# Engineering a nanobody against a bacterial DUF1653 protein

The target was a bacterial DUF1653 domain-containing protein, possibly one domain of a longer chain. Its binding site consisted mostly of β-strands, with a short loop bearing an arginine.

Target sequence: MAYMHKNSKGESYYLHGRMVTLRGGLKLKIFYFARKPKGKDEIEAIPDGYKVVENKRTGLPMLKKAK

Starting nanobody (VHH) sequence: QVQLVESGGGLVQAGGSLRLSCAASGYLSSNYIMGWFRQAPGKEREGVAAMHIGEGTTLYADSVKGRFTISRDKGKNTVYLQMDSLKPEDTATYYCAAIFFGSGYGLSYQWGQGTQVTVSS

The predicted pose of the binder on its target:
């Protein structure tokens, strides 16, 4: 079940994450919010060391590393 | 669409330092990873360092950890690669890439033209 964030406009977003491999083999975990759960790559909780921030213009949420 | 211009390459003695710059024109949303890649003649292009623009997460190839640092000037839309303790095996053409990962499908690469780094012994 994907973690849900409701933004300041009342819109629901669902947290997802997946591993990507960059050219040459460098691997990175990416996180993103989507308006609907995609049925794959869903993340149930905010990962340790991260916080949710919103784009002030659009209300789009994203994860950012906490300092 | 993002256009990229690398600069800062050159010839340097082993043990020396160089700082590469990648100036991005256009909007770098939180859905971008900025990466530095390198390719020596006869070899495959390999990832050197990367930064997730939205999360701020950085990562490095094992061969450059502790010697190379990726950083960003958010106000100038510019990504840097500080290269210290350079070795002859670091000699390559270095490419900046803007990597878009939209709604979770695939990666879309935009490449710069490359800048040459030559490390003499």
């Amino acid at each position: 079940m994907a973690y849900m964030h409701k933004n300041s406009k009342g819109e629901s977003y669902y947290l997802h994450g997946r591993m990507v491999t960059l050219r040459g083999g460098l691997k990175l975990k990416i996180f993103y919010f989507a308006r609907k759960p995609k049925g794959k790559d869903e993340i149930e909780a905010i990962p340790d060391g991260y916080k949710v921030v919103e784009n002030k213009r659009t209300g789009l949420p994203m994860l950012k590393k906490a300092k | 669409q993002v256009q990229l211009v690398e600069s800062g390459g050159g010839l340097v003695q082993a043990g020396g330092s160089l700082r590469l710059s990648c100036a991005a024109s256009g909007y770098l949303s939180s859905n971008y990873i900025m990466g530095w890649f390198r390719q020596a003649p006869g070899k495959e292009r390999e990832g050197v360092a990367a930064m997730h623009i939205g999360e701020g997460t950085t990562l490095y190839a094992d061969s450059v950890k502790g010697r190379f640092t990726i950083s960003r000037d958010k106000g100038k839309n510019t990504v840097y690669l500080q290269m210290d303790s350079l070795k002859p095996e670091d000699t390559a053409t270095y490419y900046c890439a803007a990597i878009f990962f939209g709604s979770g499908y695939g990666l879309s690469y935009q490449w710069g033209q490359g800048t040459q780094v030559t490390v003499s012994s």

All structures and outcomes here were computed from models of the interface, not measured. Numbering runs sequentially along each chain and follows no antibody scheme. Residues belong to the binder unless assigned to the target. Each mutant was made from the working design, the best one up to that point.

1. Leu107Tyr/Tyr109Leu altered CDR3, where Leu107 lay against target Val20, and Tyr109 rested on target Arg23 and hydrogen-bonded to its backbone. Predicted binding went down, and the edits were dropped. The mutant could not be placed reliably on the target. Loss of the hydrogen bond may have contributed, but either edit could have been responsible.

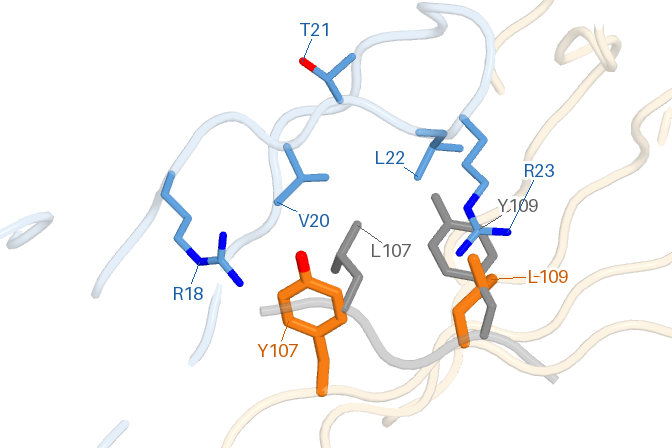
Leu107Tyr/Tyr109Leu is overlaid on the earlier pose near target Val20 and Arg23, with old side chains gray, new ones orange and target residues blue. Only one of the repeated predictions is pictured each time, with dashes for its possible hydrogen bonds; the text goes by what most predictions agree on, which may be fewer bonds.

2. Tyr109Asn changed only the tyrosine on target Arg23. It probably left the binder holding less tightly, and was discarded. No dependable pose emerged. Asparagine can form hydrogen bonds, but presumably lacked the reach and broad face of the ring.

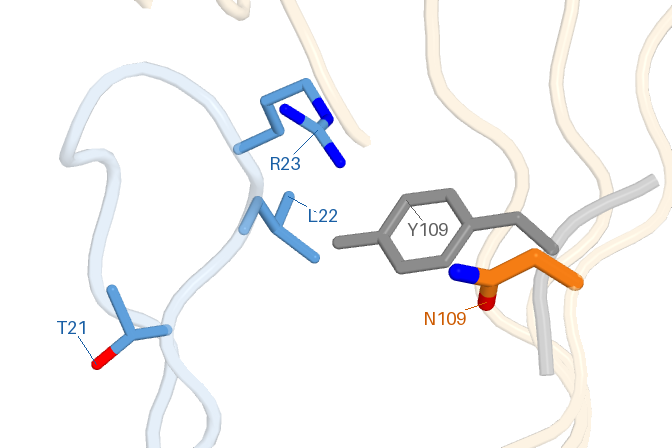
Tyr109Asn is shown with target Thr21, Leu22 and Arg23.

3. Ile33Met/Gly104Phe/Tyr109Ala replaced a CDR1 isoleucine touching target Leu28, a CDR3 glycine whose backbone bonded to target Arg18, and the same tyrosine. Under these edits, modelled binding was worse, and none was kept. The pose was again uncertain. Losing Tyr109 was a plausible cause, though the other edits may have added to it.

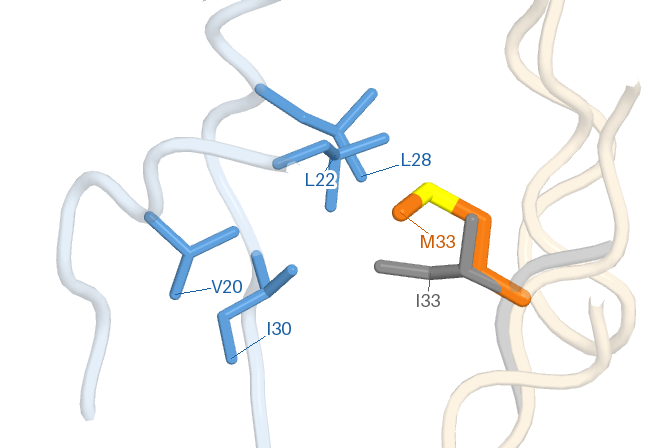
Ile33Met is overlaid on the earlier pose near target Val20, Leu22, Leu28 and Ile30.

4. Ile33Tyr/Glu55Phe/Gly104Tyr introduced rings at two of those positions and in CDR2, where Glu55 touched target Phe31 and Tyr50 and bonded to the former's backbone. Predicted affinity stood below that of the working design, which was retained. Without a trustworthy pose, crowding by the larger side chains remained a conjecture.

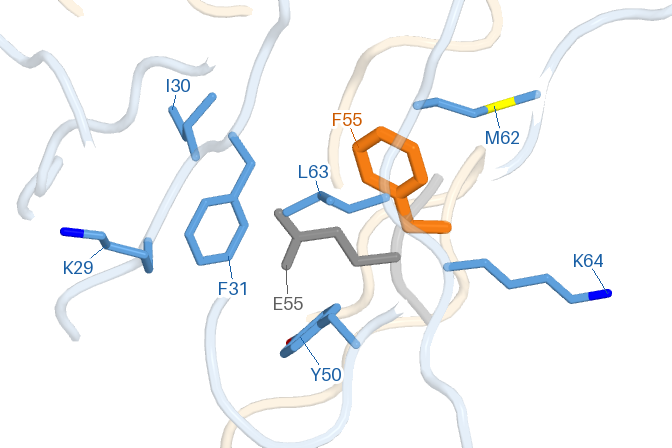
Glu55Phe is shown with target Phe31, Tyr50 and Leu63.

5. Gly54Lys/Phe101Leu changed a CDR2 glycine that grazed target Met62, Leu63 and Lys64, and a CDR3 ring lying on target Ile30. The mutant was likely on par with the working design and was not adopted. Lys54 met target Met62, Leu101 touched target Val20 and Ile30, and Leu59 reached target Lys27, while Glu55 left target Tyr50. Gains and losses may have cancelled.

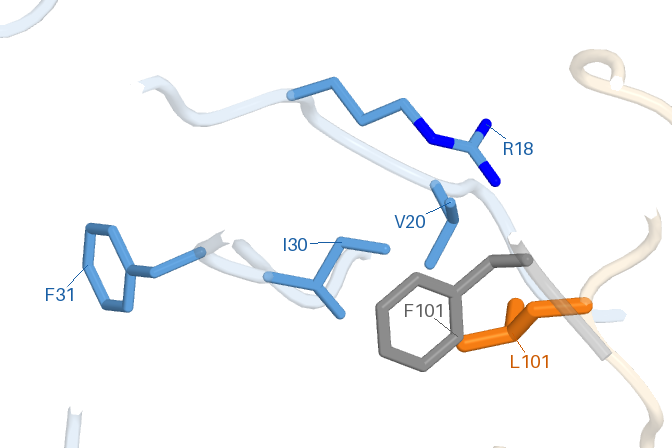
Phe101Leu is shown with target Val20 and Ile30.

6. Leu28Ile exchanged a CDR1 residue that had no lasting contact with the target. Its computed influence on binding was neutral, and leucine stayed. Isoleucine found no steady partner either, which probably explained the result.

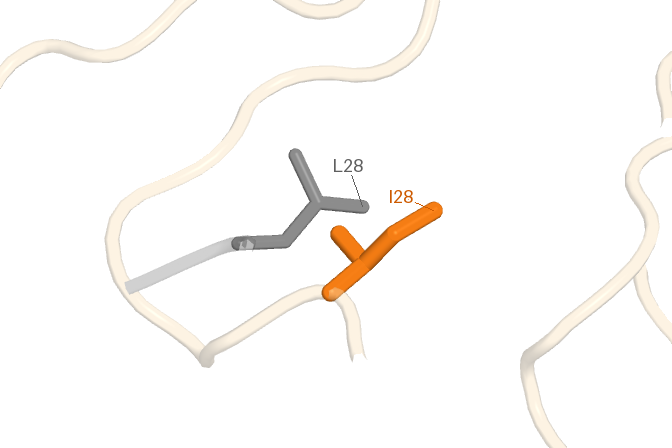
Leu28Ile is shown with no target residue near enough to draw.

7. Ser30Gly/Leu59Val shortened a CDR1 serine that brushed target Met62 and a CDR2 leucine set against target Leu26 and Leu28. Predicted binding went up, and this mutant became the working design. Gly30 and Val59 kept the same partners, so the contacts neither explained the gain nor showed which edit supplied it.

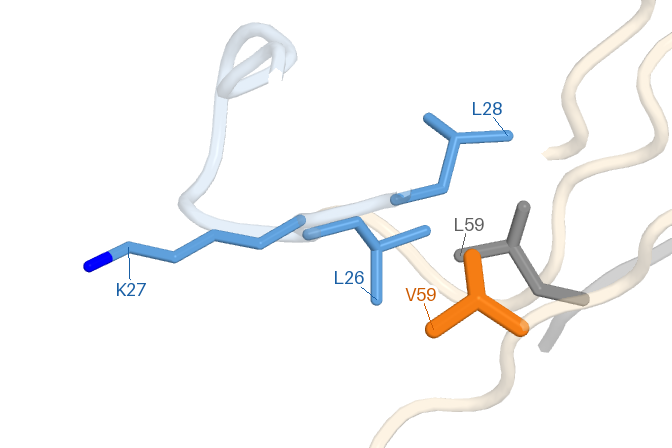
Leu59Val is shown with target Leu26, Lys27 and Leu28.

8. Asn31Ile/Tyr105Gln replaced a CDR1 asparagine in faint contact with target Met62 and a CDR3 tyrosine that leaned on target Arg18 and hydrogen-bonded to target Lys40. The pair was predicted to loosen binding and was set aside. Neither new residue held a steady contact, suggesting that glutamine could not substitute for a flat ring against the arginine.

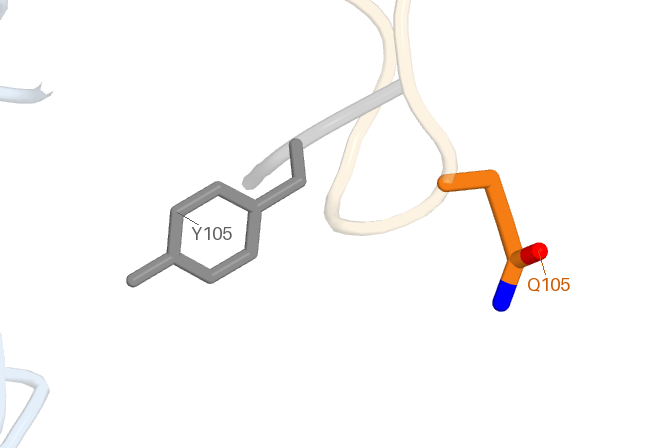
Tyr105Gln is shown with the old binder overlaid on the new pose and no target residue near enough to draw.

9. Phe101Tyr/Ser103Glu edited the ring on target Ile30 and a CDR3 serine that touched target Tyr32 and hydrogen-bonded to target Lys38. Under these edits, modelled binding was essentially unaffected, and the working design stood. Tyr101 stayed on target Ile30. Glu103 contacted target Tyr32, Ala34 and Lys38, forming a salt bridge and a backbone hydrogen bond with the lysine. The cost of stripping water from the charges may have offset their attraction.

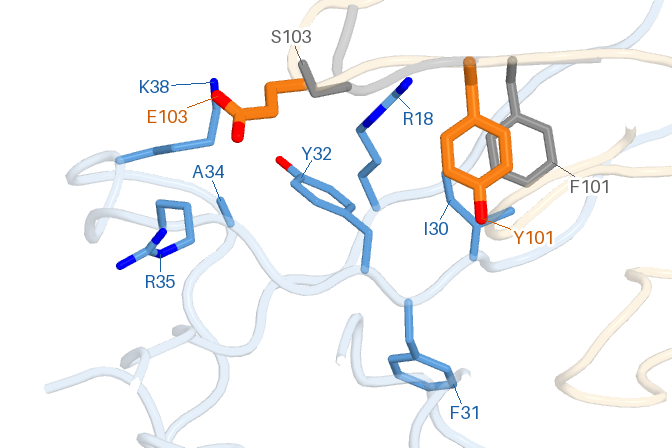
Phe101Tyr/Ser103Glu is shown with target Ile30, Tyr32, Ala34 and Lys38.

10. Tyr105Phe removed the hydroxyl from the residue engaging target Arg18 and Lys40. Expected affinity stood about level with that of the working design, which remained in place. Phe105 had no stable contact, and Gly104 lost its bond to target Arg18. These interactions apparently mattered little here, so lost contacts alone could not explain mutant 8.

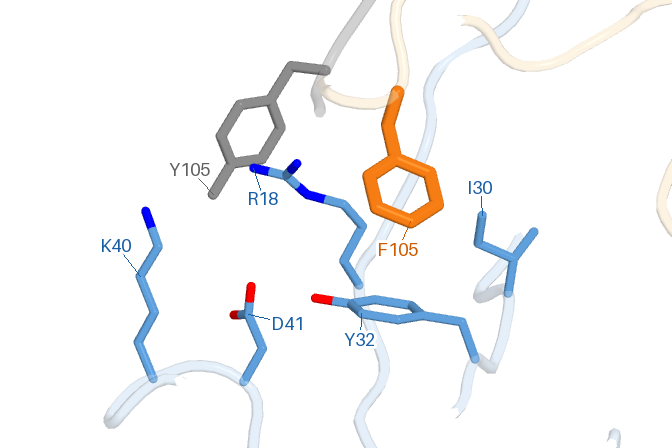
Tyr105Phe is shown with target Arg18, Tyr32 and Lys40.

11. His52Gly/Glu55Gln/Thr57Ser reworked CDR2. His52 had touched target Ile30, and Thr57 had hydrogen-bonded to target Tyr50. Glu55 had lain on target Ile30 and Phe31, bonding to the target backbone at Phe31 and Lys65. The mutant was likely a comparable binder and was not taken forward. Gly52 only skimmed target Leu28, Gln55 traded the bond with target Lys65 for one with target Tyr50, and Ser57 bonded to the backbone of target Lys29. New contacts from Tyr27 to target Arg57 and Asn31 to target Phe31 perhaps helped balance the losses.

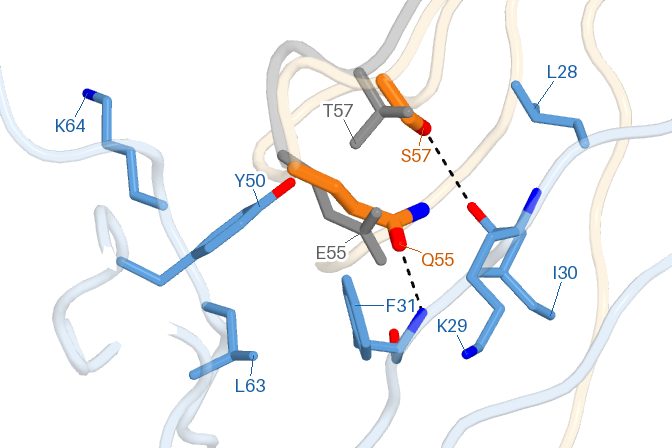
Glu55Gln/Thr57Ser is shown with target Lys29, Ile30, Phe31 and Tyr50.

12. Glu55Leu put a nonpolar side chain in place of that glutamate beside target Ile30 and Phe31. It favored binding in the prediction and entered the working design. Leu55 nestled against target Phe31, Tyr50 and Leu63, although the glutamate's hydrogen bonds and that of Thr57 disappeared. This hydrophobic patch probably suited leucine better than a partly buried charge.

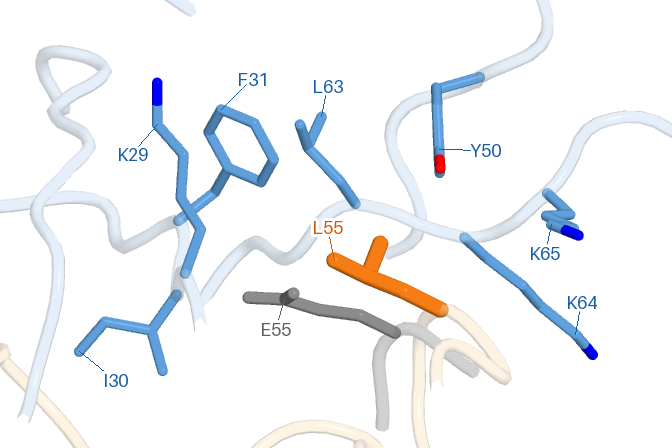
Glu55Leu is shown with target Phe31, Tyr50 and Leu63.

13. Ile33Phe/Ile99Val enlarged a residue resting on target Leu22 and Leu28 and trimmed a CDR3 residue on target Leu22. Computed binding went down, so both isoleucines stayed. Phe33 additionally reached target Val20 and Ile30, whereas Val99 scarcely met target Leu22. A crowded ring, a gap beside the valine, or both could have outweighed the added contacts.

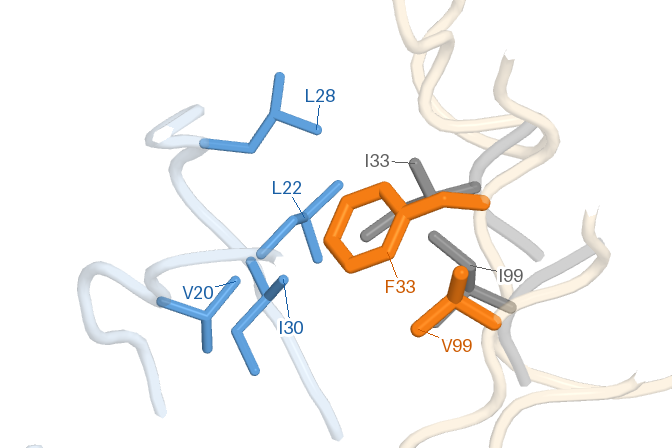
Ile33Phe/Ile99Val is shown with target Val20, Leu22, Leu28 and Ile30.

14. Leu107Thr/Tyr109Phe changed the leucine on target Val20 and the tyrosine bonded to target Arg23. The pair probably weakened binding in the model and was dropped. Thr107 lost steady contact, though Phe101 picked up target Val20. Phe109 still lay on target Arg23 but made no hydrogen bond. The hydroxyl may therefore have mattered, but its effect could not be separated from that of the leucine.

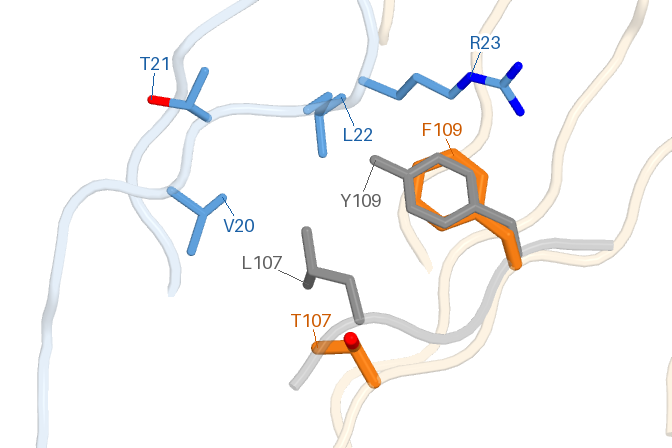
Leu107Thr/Tyr109Phe is shown with target Val20 and Arg23.

15. Gly30Ser/Phe101Tyr/Tyr105Phe restored the original serine where glycine grazed target Met62, and altered the rings lying on target Ile30 and, by now only lightly, target Arg18. Under these edits, predicted binding was far better, and all three joined the working design. Ser30 settled on target Met62, Tyr101 touched target Ile30 and Tyr32 and bonded to the backbone of target Phe31, and Phe105 lay against target Arg18 and Tyr32. His52 left target Ile30, and Gly104 lost its bond to target Arg18. Both ring edits had appeared in neutral mutants, so they may have depended on each other, on Ser30 or on Leu55.

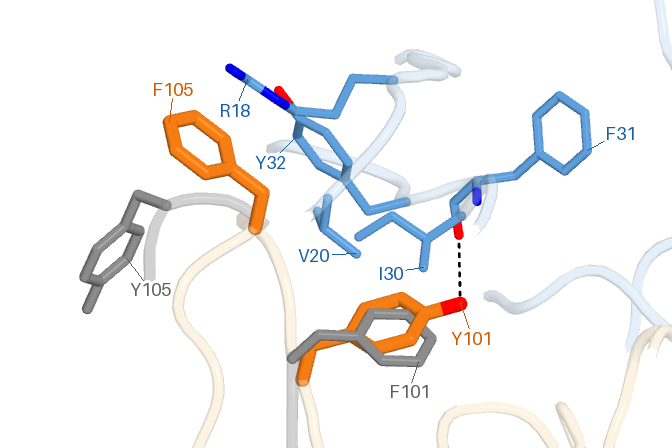
Phe101Tyr/Tyr105Phe is shown with target Arg18, Ile30, Phe31 and Tyr32.

16. Ile33Thr/Leu55Lys replaced the isoleucine on target Leu22 and Leu28 and the leucine on target Phe31, Tyr50 and Leu63. Predicted affinity stood far below that of the working design, and the mutant was rejected. No credible pose was found. Placing a polar group and a charge against two hydrophobic patches was the likely cause, with each edit's share unknown.

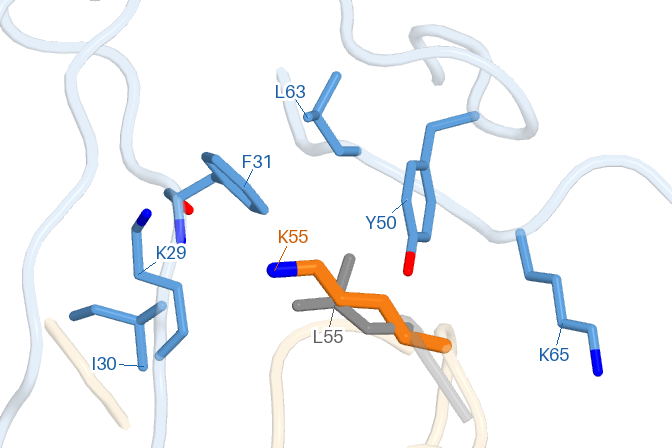
Leu55Lys is overlaid on the earlier pose near target Phe31, Tyr50 and Leu63.

The best design was mutant 15, which differed from the start by Glu55Leu/Leu59Val/Phe101Tyr/Tyr105Phe. Its interface was modelled with confidence, and its predicted binding was far better than that of the starting nanobody.

Final sequence: QVQLVESGGGLVQAGGSLRLSCAASGYLSSNYIMGWFRQAPGKEREGVAAMHIGLGTTVYADSVKGRFTISRDKGKNTVYLQMDSLKPEDTATYYCAAIFYGSGFGLSYQWGQGTQVTVSS

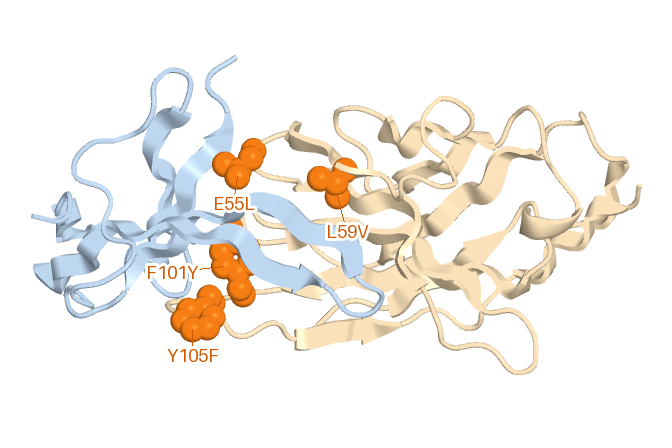
The final complex is shown with the target pale blue, the binder pale orange and side chains that differ from the start as orange spheres.

Against this target, the predictions favored aliphatic side chains on the hydrophobic strands: Leu55 on target Phe31, Tyr50 and Leu63, Ile33 and Ile99 around target Leu22, and Val59 on target Leu26 and Leu28. They also favored tyrosines that both packed and bonded to the target backbone, Tyr109 at target Arg23 and Tyr101 along target Ile30 to Tyr32, the latter in company with Phe105 and Ser30. Framework Phe37 and Trp111 flanked target Arg23, while Gly47 and Gly54 made backbone bonds to target Gly24 and Lys65, respectively.

Single edits gave the clearest support to leucine at position 55 and tyrosine at 109. Every mutant lacking Tyr109 was predicted to bind worse. So were those that replaced Ile33 or Leu107, shortened Ile99, or put a ring at 104 or lysine at 55, although these changes were seen only in combination. Extra contacts, even a salt bridge, did not ensure better predicted binding.